The binder covers a surface of a Cyanophyceae XRE family transcriptional regulator formed by several helices and a short strand near the C-terminus. Two of the binder's strands lie against the helices, and a third pairs with the target strand through backbone hydrogen bonds. All structures here are modeled, and every effect on binding is a prediction, not a measurement.

Target sequence: MQSYYPWNTEAFVSWLRQELTHHDKQSLAAILRVPRHVLRAWLTEPIPSLTLAHLRAIASYKAWNLNQVTEWLGLQPAHVQELMDQAVAETRISLR

Starting binder sequence: DAYEIVDEVLAQFGASLSNVILMMSFPDKDEDGEPIEVFLILFEDENGEERVIRLEIPFSLLQ

The two are predicted to dock like this:
Amino acid sequence: MQSYYPWNTEAFVSWLRQELTHHDKQSLAAILRVPRHVLRAWLTEPIPSLTLAHLRAIASYKAWNLNQVTEWLGLQPAHVQELMDQAVAETRISLR
Amino acid sequence: DAYEIVDEVLAQFGASLSNVILMMSFPDKDEDGEPIEVFLILFEDENGEERVIRLEIPFSLLQ
């Protein structure tokens, strides 16, 4: 896969399983603003697929800023740039 | 101070540091091989639109 970047998938999946000790899947999916099949895929696939919107929903639920989520999951700058590019067009500014 | 520079650049978009949603930085080199610091900034502009900028600051401008 062309855009694979290593990140802390174990931290993410472990957190989902912890949350499921006191939420059912439907409730957790609603909290994270995803369909149930997306939550199921996160729990069953070797490498979950996350978008910028998913990270923002996680941040809101955890009462964290988005930087804290990216640090928690160990997302590399190139990975974050790819997620931003998928969501919003970039403007490049070079100071001299 | 890098954050002062970032704030001045954001002001060109009608924004400030308080409008930043996500910011990351990392070192790189410009086209001449001179060291720069790159800031990737996701922010909300004055119209409520989310924007991303890639700001490249020469290391010589950072104290």

Each design mutates the parent, the best binder so far, which remains in place unless a design improves on it.

The first design changes isoleucine 21 to tryptophan and leucine 40 to tyrosine. In the parent, Ile21 on the binder's first strand rests against target Arg56, and Leu40 on the second meets target Gln81 and Met84. Predicted affinity is much lower. No reliable bound arrangement emerges; the aromatic rings may be too bulky, but neither can be blamed alone.

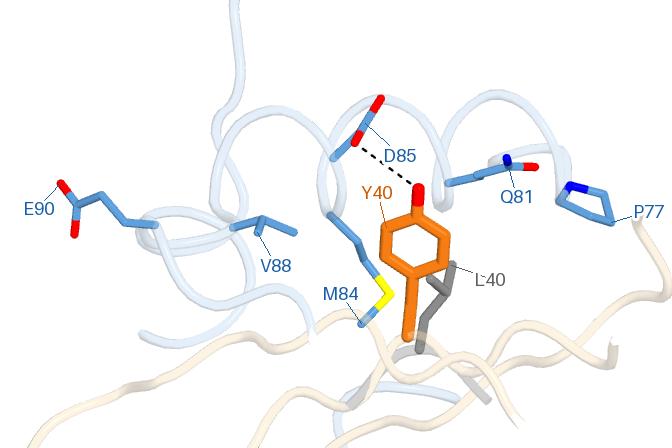
Leucine 40 to tyrosine near target Gln81 and Met84, with the old side chain gray, the new one orange and target residues blue. Throughout, dashed lines are the polar contacts of just the one model drawn; some don't hold up in repeat predictions, and the text doesn't count them.

The next design combines leucine 40 to isoleucine, beside target Gln81 and Met84, with glutamate 56 to aspartate. Binder Glu56, on the third strand, forms a salt bridge with target Arg92, a hydrogen bond to Ser94 and backbone bonds to Ile93 and Leu95. The pair is predicted to be deleterious. Its placement on the target is uncertain, so contacts cannot explain the loss.

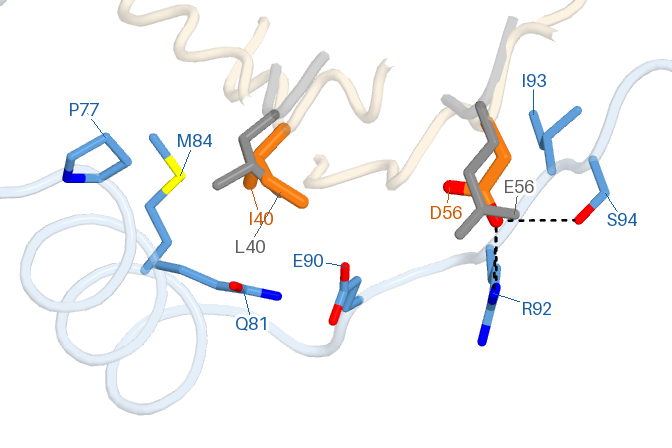
Leucine 40 to isoleucine and glutamate 56 to aspartate, with target Gln81, Met84, Arg92 and Ser94.

Mutating isoleucine 21 to glutamate puts an acid in place of the hydrocarbon lying against target Arg56. Predicted affinity is higher. Glu21 forms a salt bridge with that arginine and also touches target Leu66, suggesting that charge pairing suits this site better than nonpolar contact alone. This design becomes the parent.

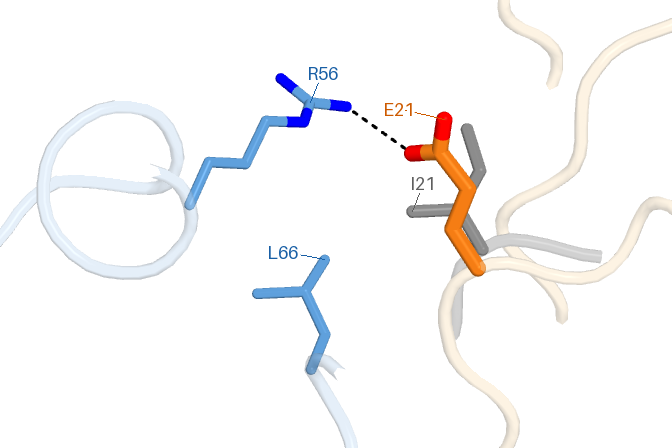
Isoleucine 21 to glutamate, with target Arg56 and Leu66.

Glutamate 56 to glutamine removes the binder charge that pairs with target Arg92. The mutation is predicted to be neutral, and the parent is retained. Gln56 loses the salt bridge but keeps the backbone bonds and the hydrogen bond to target Ser94, so the charge appears dispensable.

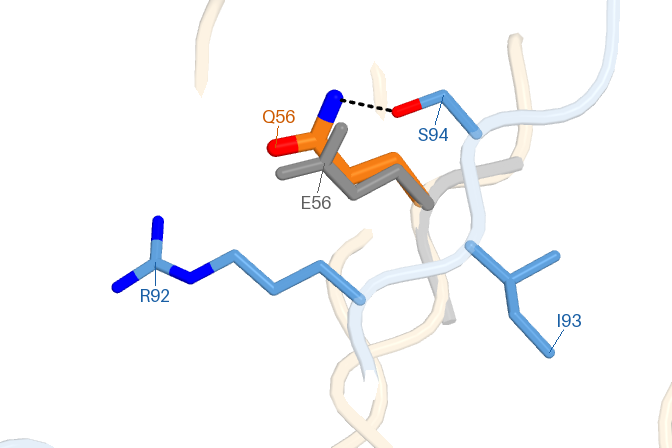
Glutamate 56 to glutamine, with target Arg92, Ile93 and Ser94.

Leucine 40 to glycine is then paired with glutamate 56 to valine. In this parent, Leu40 contacts target Gln81, while Glu56 engages target Arg92 and Ser94. Predicted affinity falls sharply. Gly40 scarcely reaches the target helix, and Val56 keeps its backbone bonds but loses the polar side-chain interactions. Lost packing, glycine's weak preference for strands and the missing bond to target Ser94 could all contribute.

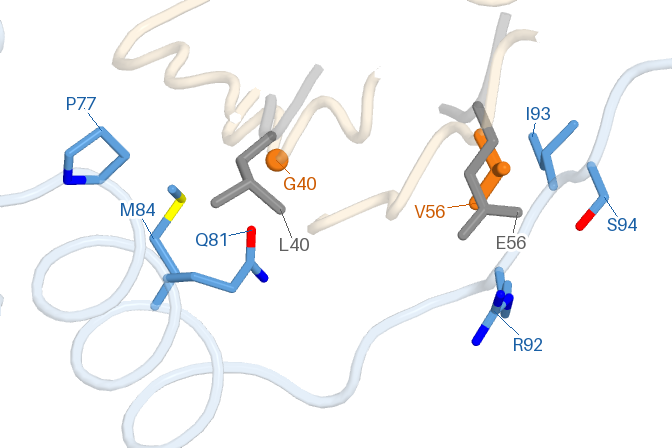
Leucine 40 to glycine and glutamate 56 to valine, with target Gln81, Met84, Arg92 and Ser94.

Valine 52 to alanine trims a third-strand residue that contacts target Met84, Val88 and Glu90 and bonds to the backbone of Thr91. The change is predicted to be beneficial. Ala52 keeps the backbone bond and the Val88 contact, while binder Leu40 now reaches target Met84 and binder Glu50 reaches target Val88. A smaller side chain may let its neighbors settle closer. Ala52 joins Glu21 in the parent.

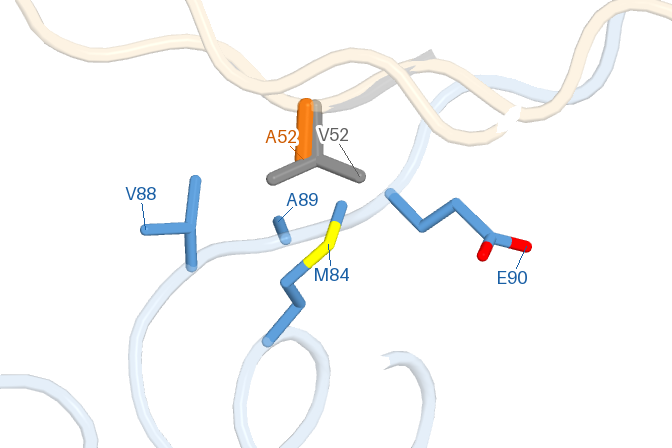
Valine 52 to alanine, with target Met84, Val88 and Glu90.

Arginine 54 to tyrosine alters a third-strand residue that hydrogen-bonds to target Gln81, touches Glu90 and pairs with the backbone of Thr91 and Ile93, near the like charge of Arg92. Predicted affinity is lower. Tyr54 makes broader contact, including hydrogen bonds to target Asp85 and Glu90, but the Gln81 bond is gone. The added contacts apparently do not make up for losing a flexible cation near these acidic residues.

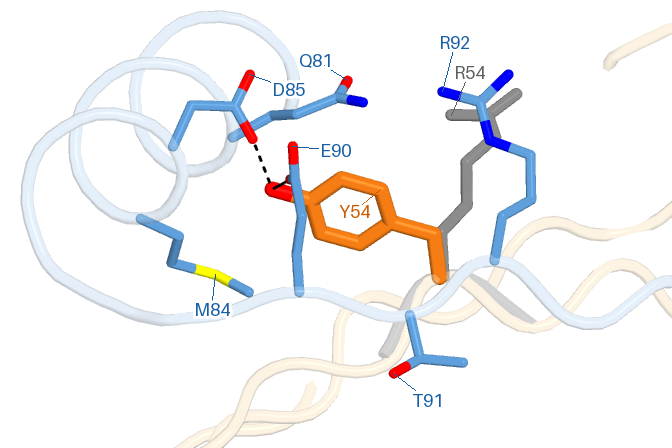
Arginine 54 to tyrosine, with target Gln81, Asp85, Glu90 and Arg92.

Another design makes two mutations, isoleucine 41 to serine and leucine 55 to glutamine. Ile41, on the second strand, only grazes target Met84, whereas Leu55, on the third, sits against target Ile93 and Leu95. Together they are predicted to be strongly deleterious. Ser41 remains peripheral, and Gln55 retains only faint contact with Ile93. Lost hydrophobic packing is a plausible cause, though serine could also weaken the binder's fold.

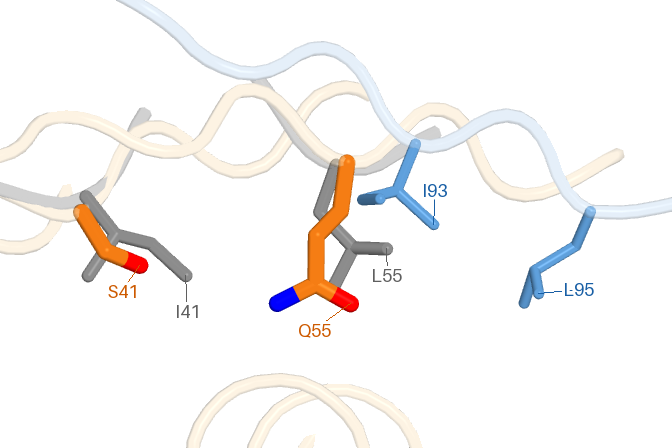
Isoleucine 41 to serine and leucine 55 to glutamine, with target Ile93 and Leu95.

Leucine 17 to phenylalanine enlarges a binder loop residue that has no persistent contact with the target. The design has lower predicted affinity. Phe17 also stays off the target, but binder Leu22 and Met23 rearrange their contacts around target Leu66 and Asn67, so the effect is probably indirect.

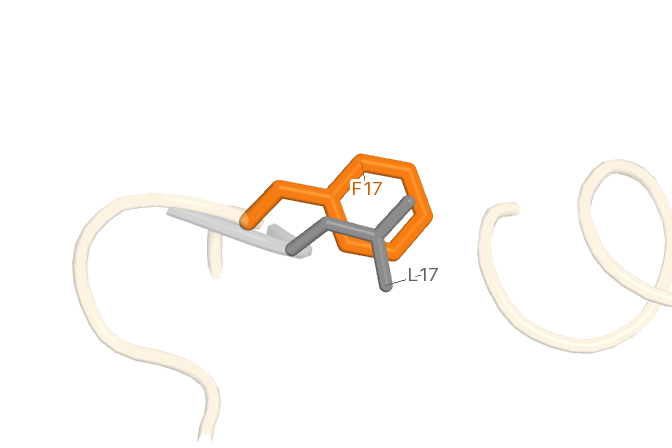
Leucine 17 to phenylalanine, with the old binder overlaid on the new pose and no target residue near enough to draw.

Arginine 54 to serine and leucine 55 to glutamine together replace the binder's partner for target Gln81 and Glu90 and its partner for Ile93 and Leu95. A large drop in affinity is predicted. Ser54 keeps only a backbone bond to Ile93, Gln55 touches only Leu95, and binder Glu56 loses its bonds to target Arg92 and Ser94. The strand pairing seems to loosen, although the two effects cannot be separated.

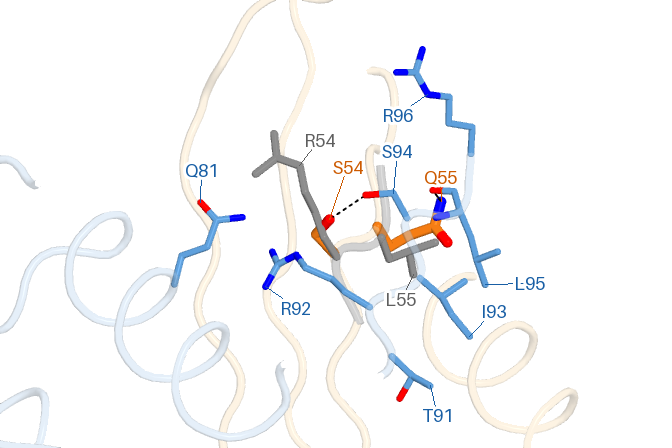
Arginine 54 to serine and leucine 55 to glutamine, with target Gln81, Thr91, Ile93 and Leu95.

Glutamate 56 to aspartate returns, now with proline 58 to valine. Glu56 bonds to target Arg92 and Ser94, and Pro58 lies against target Leu95 and Arg96. Predicted affinity is essentially unchanged, so the parent stays. Asp56 keeps the salt bridge but loses the Ser94 hydrogen bond, while Val58 adds a backbone bond to Leu95, possibly offsetting the loss. This tolerance hints that isoleucine at binder position 40 was the liability in the earlier aspartate design.

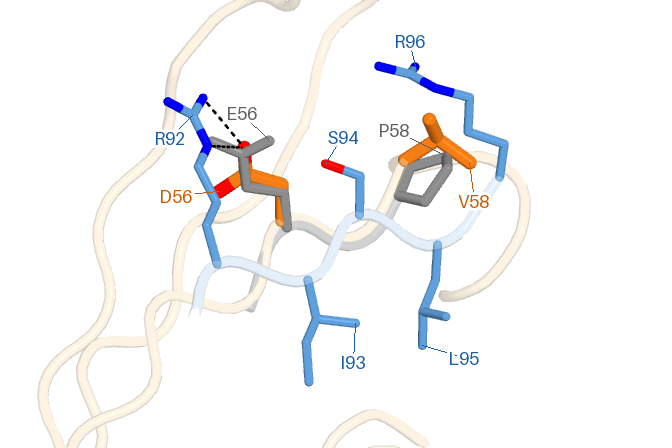
Glutamate 56 to aspartate and proline 58 to valine, with target Arg92, Ser94, Leu95 and Arg96.

Arginine 54 to phenylalanine places a nonpolar ring where the parent meets target Gln81 and Glu90. This mutation is predicted to be deleterious. Phe54 preserves the backbone pairing and touches target Gln81 and Arg92, but cannot hydrogen-bond through its side chain. As with tyrosine, relieving the repulsion from Arg92 seems insufficient to replace what arginine provides.

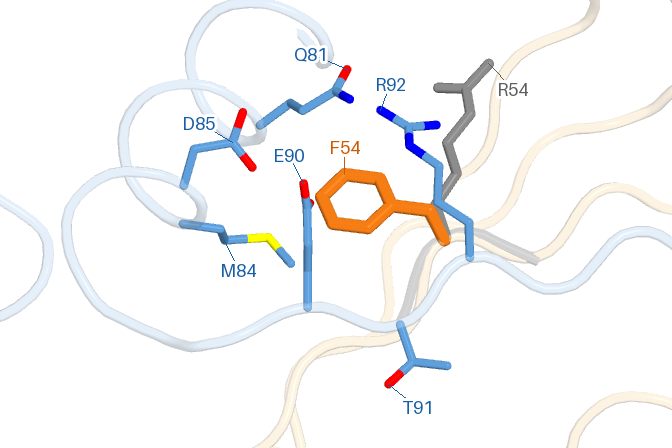
Arginine 54 to phenylalanine, with target Gln81, Glu90 and Arg92.

Leucine 55 to glutamate introduces a charge at the binder's contact with target Ile93 and Leu95. Predicted affinity is far lower. Glu55 makes no lasting contact, the binder shifts, and its Phe13 leaves target Ile93. This single mutation supports the inference from both glutamine designs that the site needs a hydrophobic side chain.

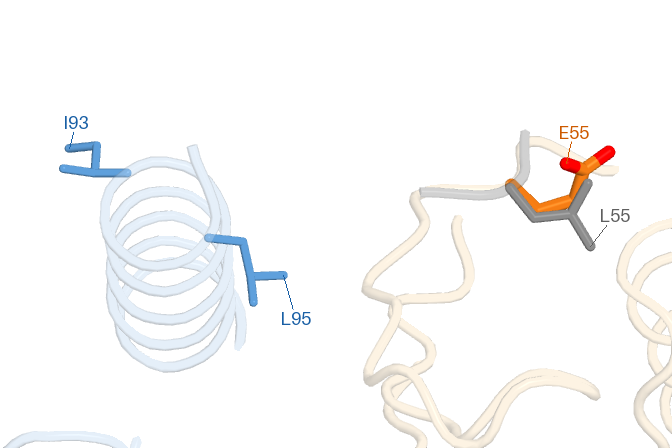
Leucine 55 to glutamate, with target Ile93 and Leu95.

On the first strand, leucine 22 to aspartate replaces a side chain nestled against target Leu66 and Asn67. The prediction is strongly deleterious for binding. The complex cannot be modeled with confidence, but a short, charged group is probably a poor match for this partly nonpolar site.

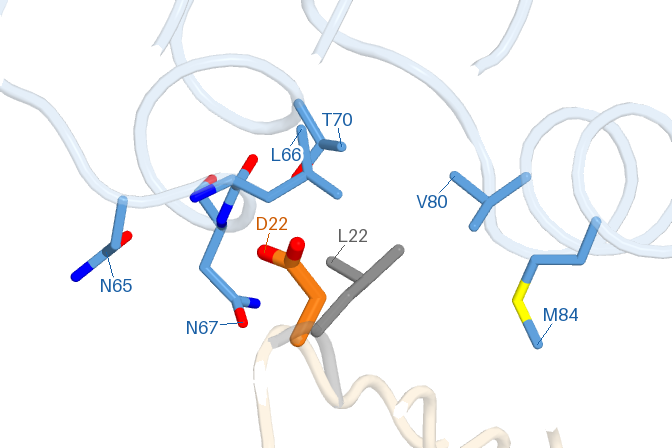
Leucine 22 to aspartate, overlaid on the earlier design's pose, with target Leu66, Asn67 and Thr70.

Isoleucine 5 to phenylalanine is combined with glutamate 56 to proline. Ile5, in the binder's helix, just brushes target Leu95, while Glu56 pairs with the backbone of target Ile93 and Leu95. Predicted affinity is much lower. Phe5 has no stable target contact, and Pro56 loses the backbone bonds that every other modeled pose keeps at this position. Proline lacks an amide hydrogen and likely disrupts the pairing, though Phe5 may contribute.

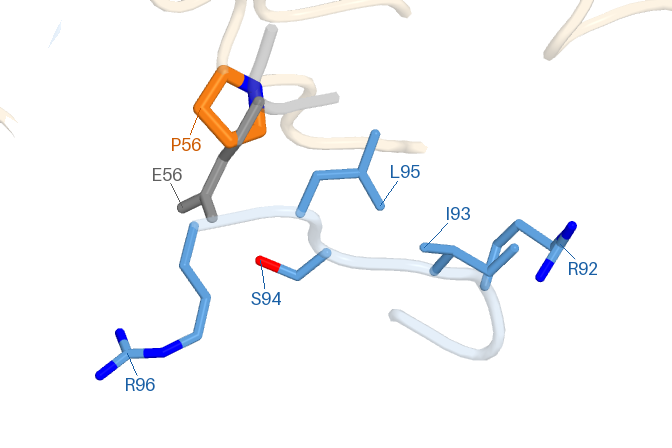
Glutamate 56 to proline, with target Arg92, Ile93, Ser94 and Leu95.

Isoleucine 53 to leucine accompanies leucine 61 to methionine. Ile53, on the third strand, contacts target Thr91 and Ile93, and Leu61, in the binder's terminal loop, lightly touches target Leu95 and Arg96. The pair is predicted to be beneficial. Leu53 keeps the same partners, Met61 settles against Leu95, and binder Leu40 gains contact with target Pro77. Better nonpolar fit is a likely reason, but neither mutation can take sole credit. Both enter the parent.

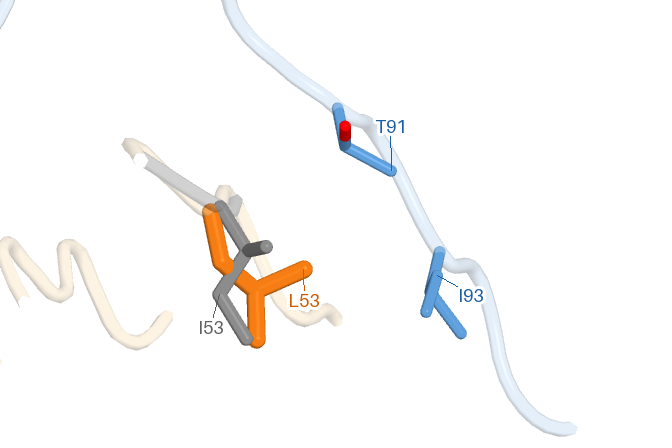
Isoleucine 53 to leucine, with target Thr91 and Ile93.

Leucine 40 to glutamine puts an amide where the parent now contacts target Pro77, Gln81 and Met84. Affinity is predicted to be lower. Gln40 hydrogen-bonds to Gln81 and the Pro77 backbone but leaves Met84, and binder Arg54 loses its own bond to Gln81. The new polar bonds apparently do not repay these losses.

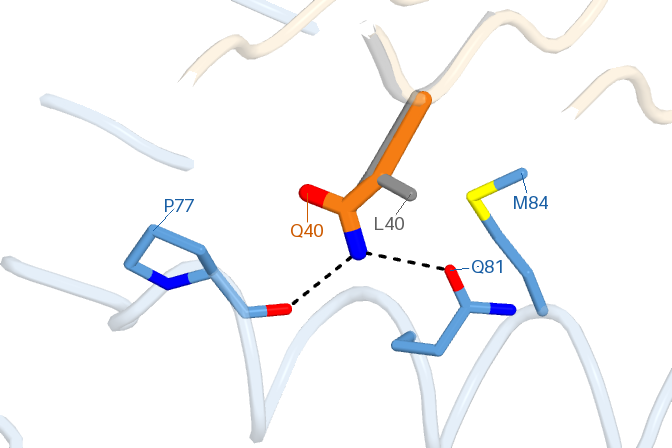
Leucine 40 to glutamine, with target Pro77, Gln81 and Met84.

Leucine 40 to phenylalanine is paired with leucine 42 to glutamate. These second-strand residues contact target Pro77, Gln81 and Met84, and target Leu52, respectively. Predicted affinity drops steeply. No dependable pose is found, leaving both crowding by the ring and a charge beside target Leu52 as possible causes.

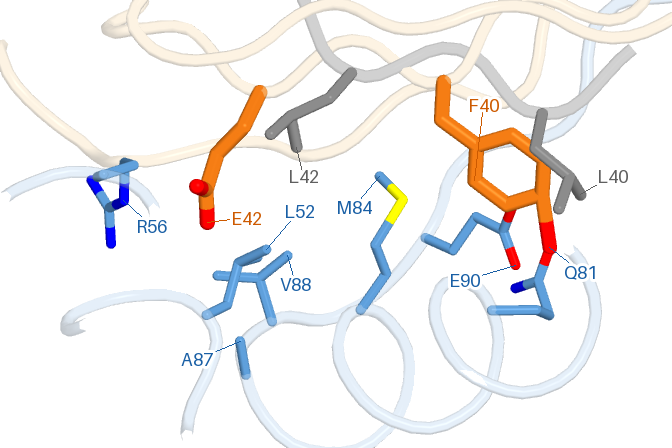
Leucine 40 to phenylalanine and leucine 42 to glutamate, with target Leu52, Arg56, Gln81 and Met84.

The best design overall carries isoleucine 21 to glutamate, valine 52 to alanine, isoleucine 53 to leucine and leucine 61 to methionine. Its interface is confidently modeled, and its predicted affinity is much higher than that of the starting binder.

Final binder sequence: DAYEIVDEVLAQFGASLSNVELMMSFPDKDEDGEPIEVFLILFEDENGEERALRLEIPFSMLQ

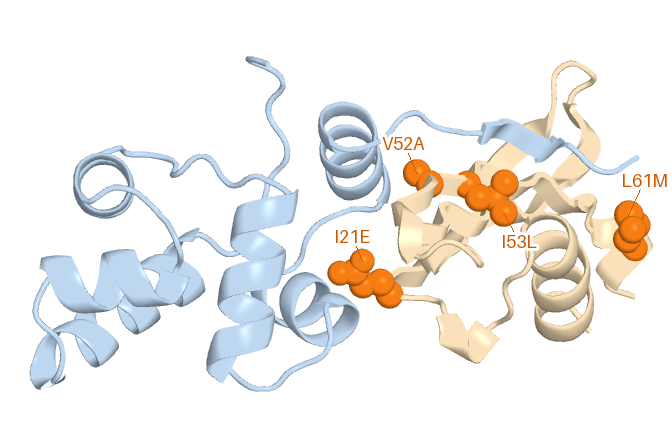
The final complex, with the target pale blue, the binder pale orange and side chains that differ from the start as orange spheres.

The predictions favor a binder whose third strand pairs with target Thr91, Ile93 and Leu95 through the backbone at positions 52, 54 and 56. Along that strand, they favor a small alanine at binder position 52, arginine at 54 near target Gln81 and Glu90, and hydrophobic leucine at 55 against target Ile93 and Leu95. Binder position 56 tolerates a neutral polar side chain, and Leu53 and Met61 are supported as a pair. Against the target helices, the preferred binder residues are glutamate at 21, opposite target Arg56, and leucine at 22 and 40, with Leu42 retained beside target Leu52.

The models argue against acids at binder positions 22 and 55, aromatic rings at 17 and 54, and glutamine at 40. Proline at 56, glutamate at 42 and the other replacements at 40 also look unfavorable, although each is seen only alongside a second mutation.